# Reshaping an antibody Fv against a Marinobacter thioesterase

A protein surface rich in charged side chains is awkward to bind, because every charge that is covered loses water and needs a partner in return. The site on this thioesterase, from an unclassified Marinobacter, posed that problem: its strands mixed acidic, basic and nonpolar residues beside a strongly acidic loop.

Target sequence: MNKIIGLSIPFAPRNNFSVEEVRPGYVRAKIRLKGNKNHFGSLYAGAYFLVAEIPGGVLTLFDLGPSYTPILKEMTLQFLQPANSDVTVEFTLDPETVAAILADADETGRAKFSLEGKLVDEEGNHVATSIAHYRVRKKGFKAEA

Starting Fv: VH: EVQLQQSGAELVKPGASVKLSCTASGFTGRLHFIHWVKQRPEKGLEWIGRIVPKKGKEKYDPKFQDKATITADTSSNTAYLQLSSLTSEDTAVYYCAGNTFFTMEYWGQGTTLTVSS VL: DIQMTQSPASLSASVGETVTITCRASGNINNDLAWYQQKQGKSPQLLVYNAYRLADGVPSRFSGSGSGTQYSLKINSLQPEDFGSYYCQHYRGGPGTFGGGTKLEIK

Co-folded model of the target and the binder:
């Protein structure tokens, strides 16, 4: 998975983003503090966005497939405390939610879903919360005549 | 799935030390923390501490900081809980538990420790 | 140093009833809260994490809710297999403490 991300989004590996685990309905990703420090030595806010945003596309590809295109519409980050280490996030998308997304996209050509992320440092501190809202489009959709 | 297998029951005398083990199998790459939890019948669950096996970094509840030592051996996927200067207050069931984040998703079967003169 | 206050300490209810168990944190835990069920003689089992998410295989009659410092576990249509002990645990700022527990007895 990391090779595909690197070819599609070269910015990701250049900024020490990596996927640690992916399986149906699940992704865990990490961004390293090294290379992403702000002027106080803590994790730069842009790094939070990167680690919280990329996994949405990974889940879409892995669980929905290449016939569906995700578009990020909005992301909110709430910073709870400074991160002074690498930061990890995980996301789940249960089978029932996947089925509902597919049904909507297959019926109307589009669907919506949201992902809530809990970003944690190496000590287990909850350093930020993310909420991402996605729109999904079915490629080549044609409404019934 | 991840499974946690704990060492067998222990009967020890006051003042001694004991070392309990917890061995992980299955998709152990999911485990970021290994926790130890104490349970006395009328006291409920008490969090002792945890270790990040990959880093060897520990954290303890202050009540157990002078009682417990948690270690890990990543080559054998085993975490250990050492309890020192045992008293009757240490008689309990001890659980290990693990997760990728802060929830204790996987639990061992527990090890009964009896401290008796 | 966040303390968890769980109530009630014990609860008797009949099959088919709805019960609610509560946990209060001494400070904001930002939904970093789990609920566990422990049947007599068994290891604890995760029911709910992140305040509201059901663990895999947990029946939908269980639900978690709350925010900030106040959290609840609700069991709709109580079944005979639901009796046992229930614990909350916060993990705000890494591993944290358990609530005192609630023993649920079938009337």
């Amino acid at each position: 998975m990391n090779k595909i991300i690197g070819l599609s989004i070269p910015f990701a590996p250049r900024n020490n983003f990596s996927v640690e685990e992916v399986r149906p309905g699940y992704v865990r990703a990490k961004i390293r503090l090294k290379g992403n420090k702000n002027h106080f030595g803590s994790l730069y806010a842009g790094a939070y966005f990167l680690v919280a945003e990329i996994p949405g596309g990974v889940l879409t590809l892995f669980d929905l497939g290449p016939s569906y295109t995700p578009i990020l519409k909005e992301m909110t980050l709430q910073f709870l405390q400074p991160a002074n280490s690498d930061v990890t996030v995980e996301f789940t998308l249960d089978p029932e939610t996947v089925a509902a997304i597919l049904a909507d996209a297959d019926e109307t050509g589009r669907a919506k879903f949201s992902l809530e992320g809990k970003l944690v440092d190496e000590e287990g501190n909850h350093v930020a919360t993310s909420i991402a809202h996605y729109r999904v489009r079915k490629k080549g959709f044609k409404a019934e005549a | 799935e991840v499974q946690l297998q704990q060492s067998g029951a222990e009967l020890v005398k006051p003042g001694a030390s004991v070392k309990l083990s917890c061995t992980a199998s299955g998709f152990t790459g999911r485990l970021h923390f290994i926790h130890w939890v104490k349970q006395r019948p009328e006291k409920g669950l008490e969090w002792i501490g945890r270790i990040v096996p990959k880093k060897g970094k520990e954290k303890y509840d202050p009540k157990f900081q002078d009682k417990a030592t948690i270690t890990a051996d990543t080559s054998s996927n085993t975490a250990y809980l050492q309890l020192s200067s045992l008293t009757s207050e240490d008689t309990a069931v001890y659980y290990c538990a693990g997760n990728t984040f802060f929830t204790m998703e996987y639990w061992g079967q527990g090890t009964t420790l009896t401290v008796s003169s | 140093d966040i303390q968890m206050t769980q109530s009630p300490a014990s609860l008797s209810a009949s099959v088919g009833e709805t019960v609610t168990i509560t946990c209060r944190a001494s400070g904001n835990i930002n939904n970093d809260l789990a609920w566990y069920q422990q049947k007599q003689g068994k290891s604890p089992q995760l029911l709910v994490y992140n305040a509201y998410r059901l663990a895999d295989g947990v029946p939908s009659r269980f639900s978690g809710s709350g925010s900030g410092t106040q959290y609840s576990l609700k069991i709709n249509s109580l079944q005979p297999e639901d009796f046992g002990s229930y614990y909350c645990q916060h993990y705000r700022g890494g591993p944290g403490t358990f609530g005192g527990g609630t023993k649920l007895e079938i009337k």

All structures and binding outcomes here were computed, and none was measured. Numbering is sequential along each chain. Binder residues carry the prefix VH or VL, and unprefixed residues belong to the target. A script chose the swaps, making each candidate from the current lead, initially the starting Fv.

## VH F33->T + VL N30->S

VH F33 lay against E123 and G124 in the acidic loop, and VL N30 against L80. Our model estimated that the swaps greatly diminished binding. No reliable pose emerged, but threonine probably could not cover the loop as a flat ring did.

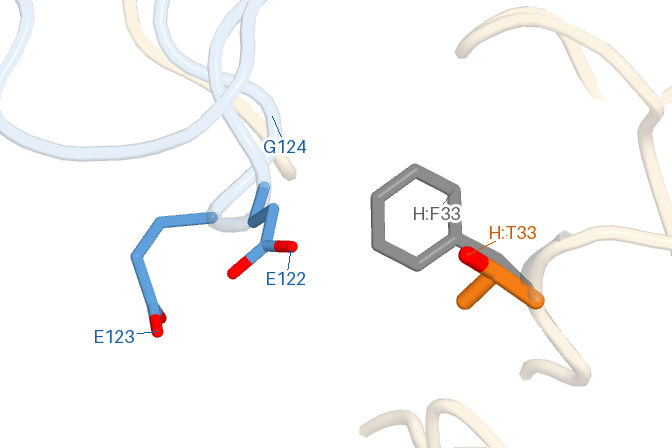
VH F33->T overlaid on the lead's pose near E122, E123 and G124, with the old side chain gray, the new one orange and target residues blue. Each close-up shows one of several predicted models, with close polar atoms joined by dashes; the text follows the consensus of the predictions, so the two can differ.

## VH F101->R + VL P95->H

VH F101 rested on R28, T88, E90 and V120, while VL P95 had no steady contact. With these swaps, predicted affinity fell sharply. The binder could not be placed with confidence. A positive charge beside R28 may have been costly, as may the loss of proline's rigidity.

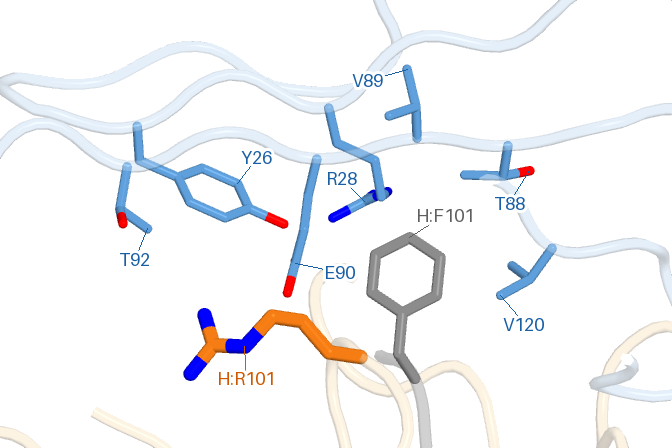
VH F101->R overlaid on the lead's pose near R28, T88, E90 and V120.

## VH F101->V + VL R92->K

The same VH ring was replaced along with VL R92, which lay against H126 and hydrogen-bonded to its backbone and to Q81. In this variant, modelled binding was weaker than in the current lead. The pose was uncertain, but valine reaches less far than phenylalanine, and lysine may have lacked the geometry to bridge two partners.

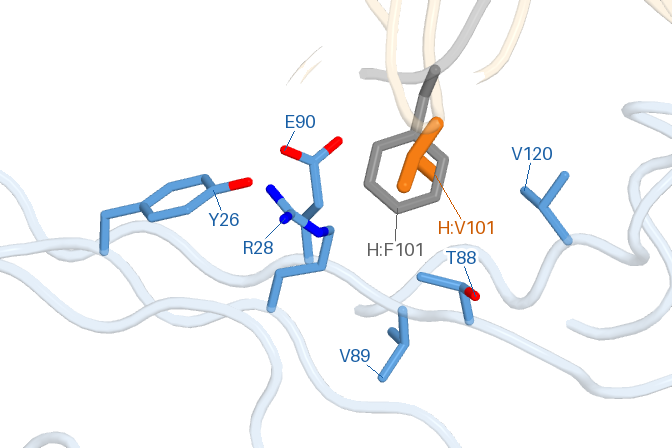
VH F101->V beside R28, T88, E90 and V120.

## VH G29->T + VL Y49->R

VH G29 had no steady contact, and the framework residue VL Y49 only grazed T92. Applied to this binder, the pair was predicted to be highly detrimental. No dependable pose resulted, and the sparse original contacts did not explain the loss.

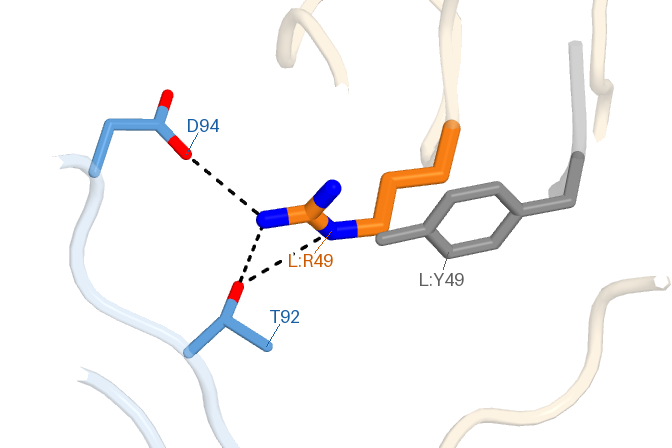
VL Y49->R beside T92 and D94.

## VH F101->L + VL I29->L + VL G96->H

Of these residues, only VH F101 steadily touched the target, on its strands. When introduced together, the swaps improved predicted binding, and this candidate became the current lead. VH L101 kept R28, T88 and E90 but not V120, and neither VL replacement made steady contact. Leucine may have fitted the patch better, or the VL swaps may have adjusted their loops.

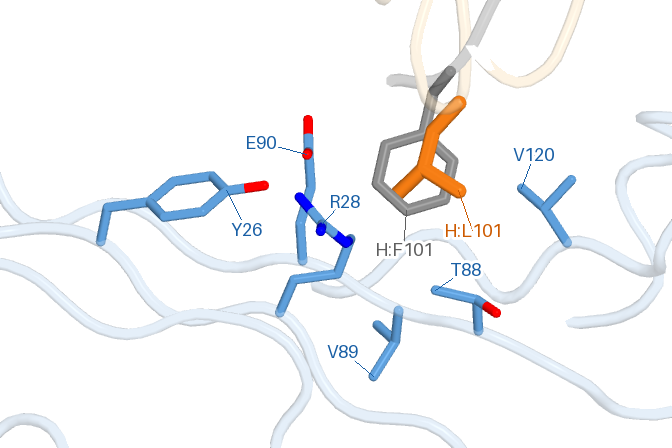
VH F101->L beside R28, T88, E90 and V120.

## VL D32->T + VL Y49->L

VL D32 formed a salt bridge with K118 and both touched and hydrogen-bonded to H126, while VL Y49 brushed T92. Our model estimated that the swaps severely weakened binding. No trustworthy pose remained. Leaving K118 without its countercharge was a plausible cause.

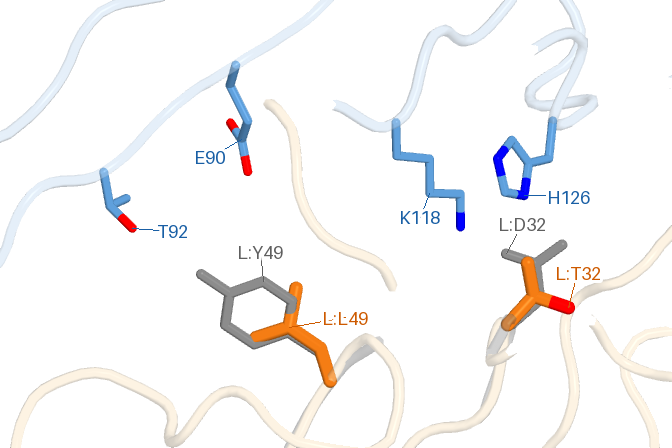
VL D32->T + VL Y49->L overlaid on the lead's pose near E90, T92, K118 and H126.

## VH R30->S + VH H32->N

VH R30 paired with E21 but also sat near the like charge of R23, and VH H32 had no steady contact. With this modification, computed affinity dropped steeply. The pose was unresolved, so either the lost salt bridge or an altered CDR-H1 shape could have been responsible.

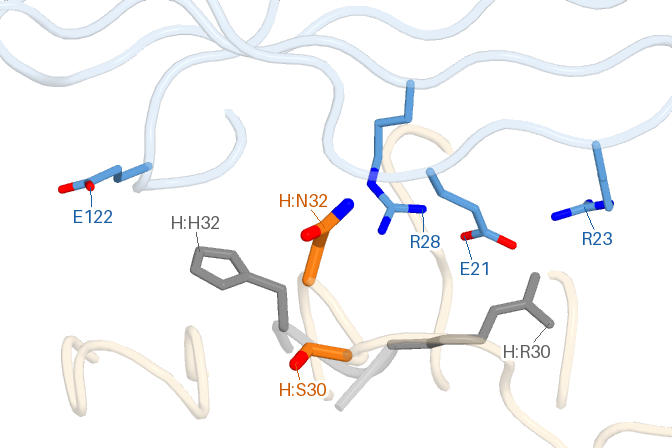
VH R30->S + VH H32->N beside E21, R23, R28 and E122.

## VH R50->Q + VH K59->P + VH F102->I

VH R50 hydrogen-bonded to the E123 backbone, VH K59 skimmed N125, and VH F102 covered E90, K118 and V120. In this variant, predicted binding was far weaker than in the current lead. No clear pose formed. The swaps may have cost both a hydrogen bond and aromatic packing, and proline may have strained the backbone.

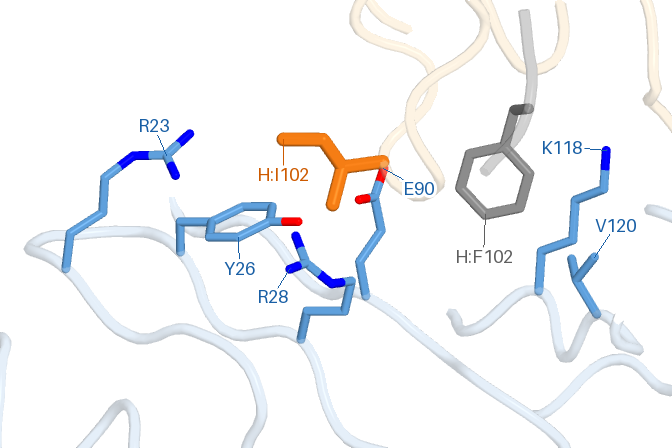
VH F102->I overlaid on the lead's pose near E90, K118 and V120.

## VH L101->Y + VH F102->Y

VH L101 touched R28, T88 and E90, and VH F102 touched E90, K118 and V120. The two tyrosines were predicted to be roughly neutral for binding, so the current lead stayed. VH Y101 lay on T88 and V120, while VH Y102 kept the old contacts and added a hydrogen bond to the K118 backbone. That bond perhaps only repaid the cost of taking a hydroxyl out of water.

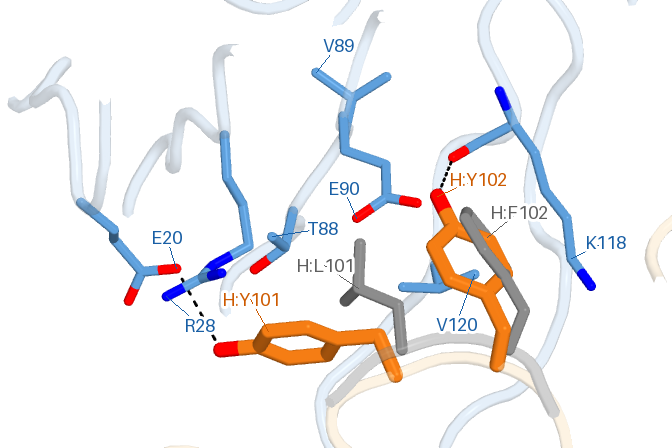
VH L101->Y + VH F102->Y beside R28, T88, E90, K118 and V120.

## VH R30->F + VH F33->W + VL D32->L

VH R30 and VL D32 made salt bridges with E21 and K118 respectively, and VH F33 covered E123 and G124. Once introduced, the swaps badly impaired modelled binding. No credible pose was found. Trading two charges for nonpolar groups probably suited this surface poorly, and tryptophan may have crowded the loop.

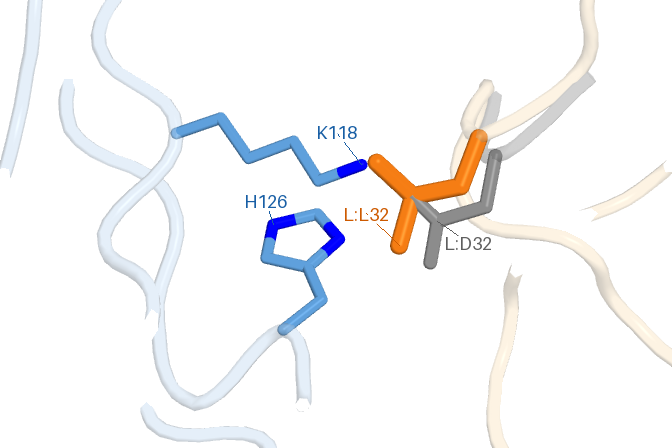
VL D32->L overlaid on the lead's pose near K118 and H126.

## VH L31->I + VL N30->Y

VH L31 had no steady contact, and VL N30 leaned on L80. Our model estimated that the swaps boosted binding, and both entered the current lead. VL Y30 still met L80, plausibly offering it more nonpolar surface, while VH I31 made no steady contact. Elsewhere, VH F102 gained T88 and V89, VH L101 lost E90, and VH R30 lost its E21 salt bridge, which therefore seemed dispensable.

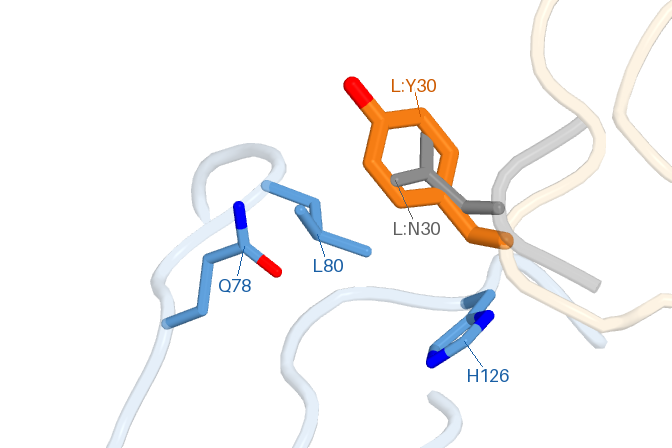
VL N30->Y beside Q78, L80 and H126.

## VL D32->I + VL Y91->Q

VL D32 held K118 and H126, whereas VL Y91 scarcely reached K118. With these swaps, expected affinity fell a long way. The binder's placement was uncertain, but isoleucine offers neither charge nor side-chain hydrogen bonds, which likely contributed.

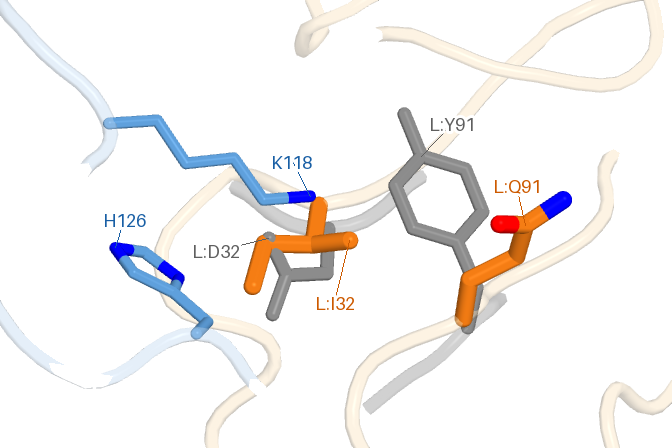
VL D32->I + VL Y91->Q overlaid on the lead's pose near K118 and H126.

## VL Y30->I + VL D32->W

VL Y30 rested on L80, and VL D32 engaged K118 and H126. In this variant, computed binding was much weaker than in the current lead. No firm pose emerged. Bulky, neutral tryptophan was probably a poor substitute for a small acid, though losing the tyrosine may also have mattered.

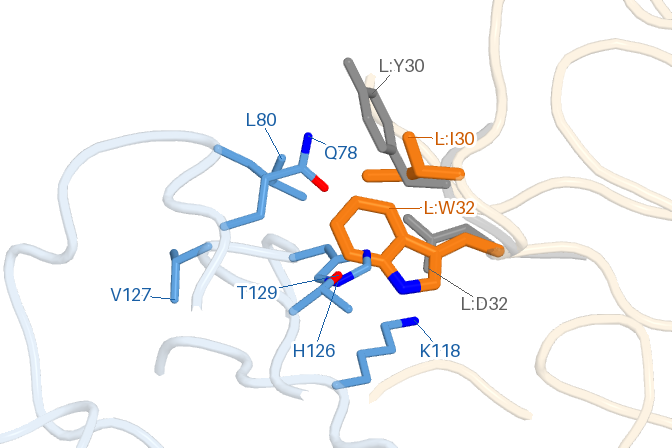
VL Y30->I + VL D32->W overlaid on the lead's pose near L80, K118 and H126.

## VH V52->L + VH T103->S

Neither VH V52 nor VH T103 steadily touched the target. Applied to this binder, the pair was predicted to be beneficial, and it was carried into the current lead. VH L52 now reached E123, presumably through its extra length. VH S103 made no steady contact, but VL Y49 gained a hydrogen bond to E90, so a subtle repositioning may also have helped.

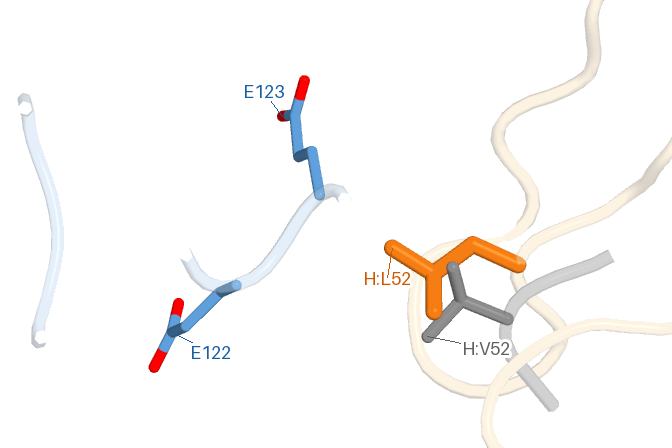
VH V52->L beside E122 and E123.

## VH L52->H + VL N50->E

VH L52 lay against E123, and VL N50 hydrogen-bonded to K118. When introduced, the swaps impaired predicted binding. VL E50 formed a salt bridge with K118, but VH H52 merely grazed E122. VH F102 traded T88 and V89 for K118, VL Y49 lost its E90 bond, and VH R30 came near R23. These changes apparently outweighed the new ion pair.

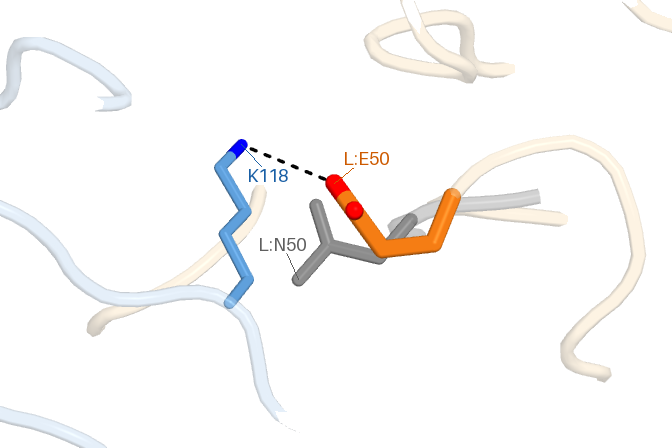
VL N50->E beside K118.

## VL D32->S + VL D56->E

VL D32 partnered K118 and H126, while VL D56 just reached R23. Our model estimated that the swaps greatly reduced binding. No reliable pose resulted. Because the second swap was conservative and peripheral, the charge lost at VL position 32 was the likelier cause.

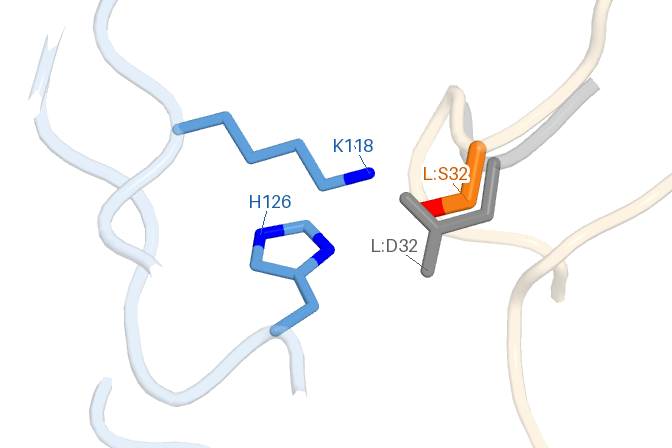
VL D32->S overlaid on the lead's pose near K118 and H126.

## The final design and what the target favored

The best design came from the VH V52->L + VH T103->S candidate, which also carried VH L31->I + VH F101->L + VL I29->L + VL N30->Y + VL G96->H. Its predicted binding was far better than that of the starting Fv, and its interface was modelled with moderate confidence.

Final Fv: VH: EVQLQQSGAELVKPGASVKLSCTASGFTGRIHFIHWVKQRPEKGLEWIGRILPKKGKEKYDPKFQDKATITADTSSNTAYLQLSSLTSEDTAVYYCAGNTLFSMEYWGQGTTLTVSS VL: DIQMTQSPASLSASVGETVTITCRASGNLYNDLAWYQQKQGKSPQLLVYNAYRLADGVPSRFSGSGSGTQYSLKINSLQPEDFGSYYCQHYRGGPHTFGGGTKLEIK

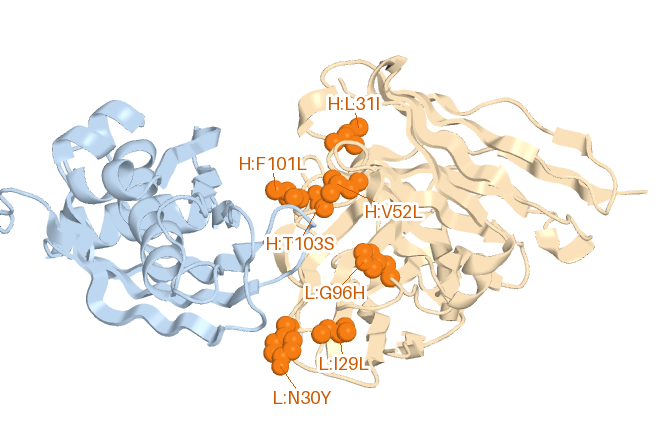
The final complex, with the target pale blue, the binder pale orange and side chains that differ from the start as orange spheres.

The predictions favored sizeable, uncharged side chains over the target's strands: VH L101 on T88 and V120, and VH F102 across R28, T88, V89, E90 and V120. A pair of tyrosines was tolerated there. At the acidic loop, VH F33 and VH L52 supplied packing, VH R50 bonded to the backbone, and the basic VH K55 and VH K57 paired with E122 and E123.

In VL, the predictions favored a small acid, VL D32, facing K118 and H126, with the aromatic VL Y30 on L80 and VL Y52 on E116. Polar groups completed the interface, with VL Y49 bonding to E90, VL N50 to K118, and VL R53 to T92 and the backbones of E90 and E116.

The clearest change to avoid was replacing VL D32, since every candidate that did so was predicted to bind far more weakly. Candidates with arginine or valine at VH position 101, or lacking VH F33 or VL Y49, were also disfavored. Because no swap was tested alone, each of these preferences remained an inference.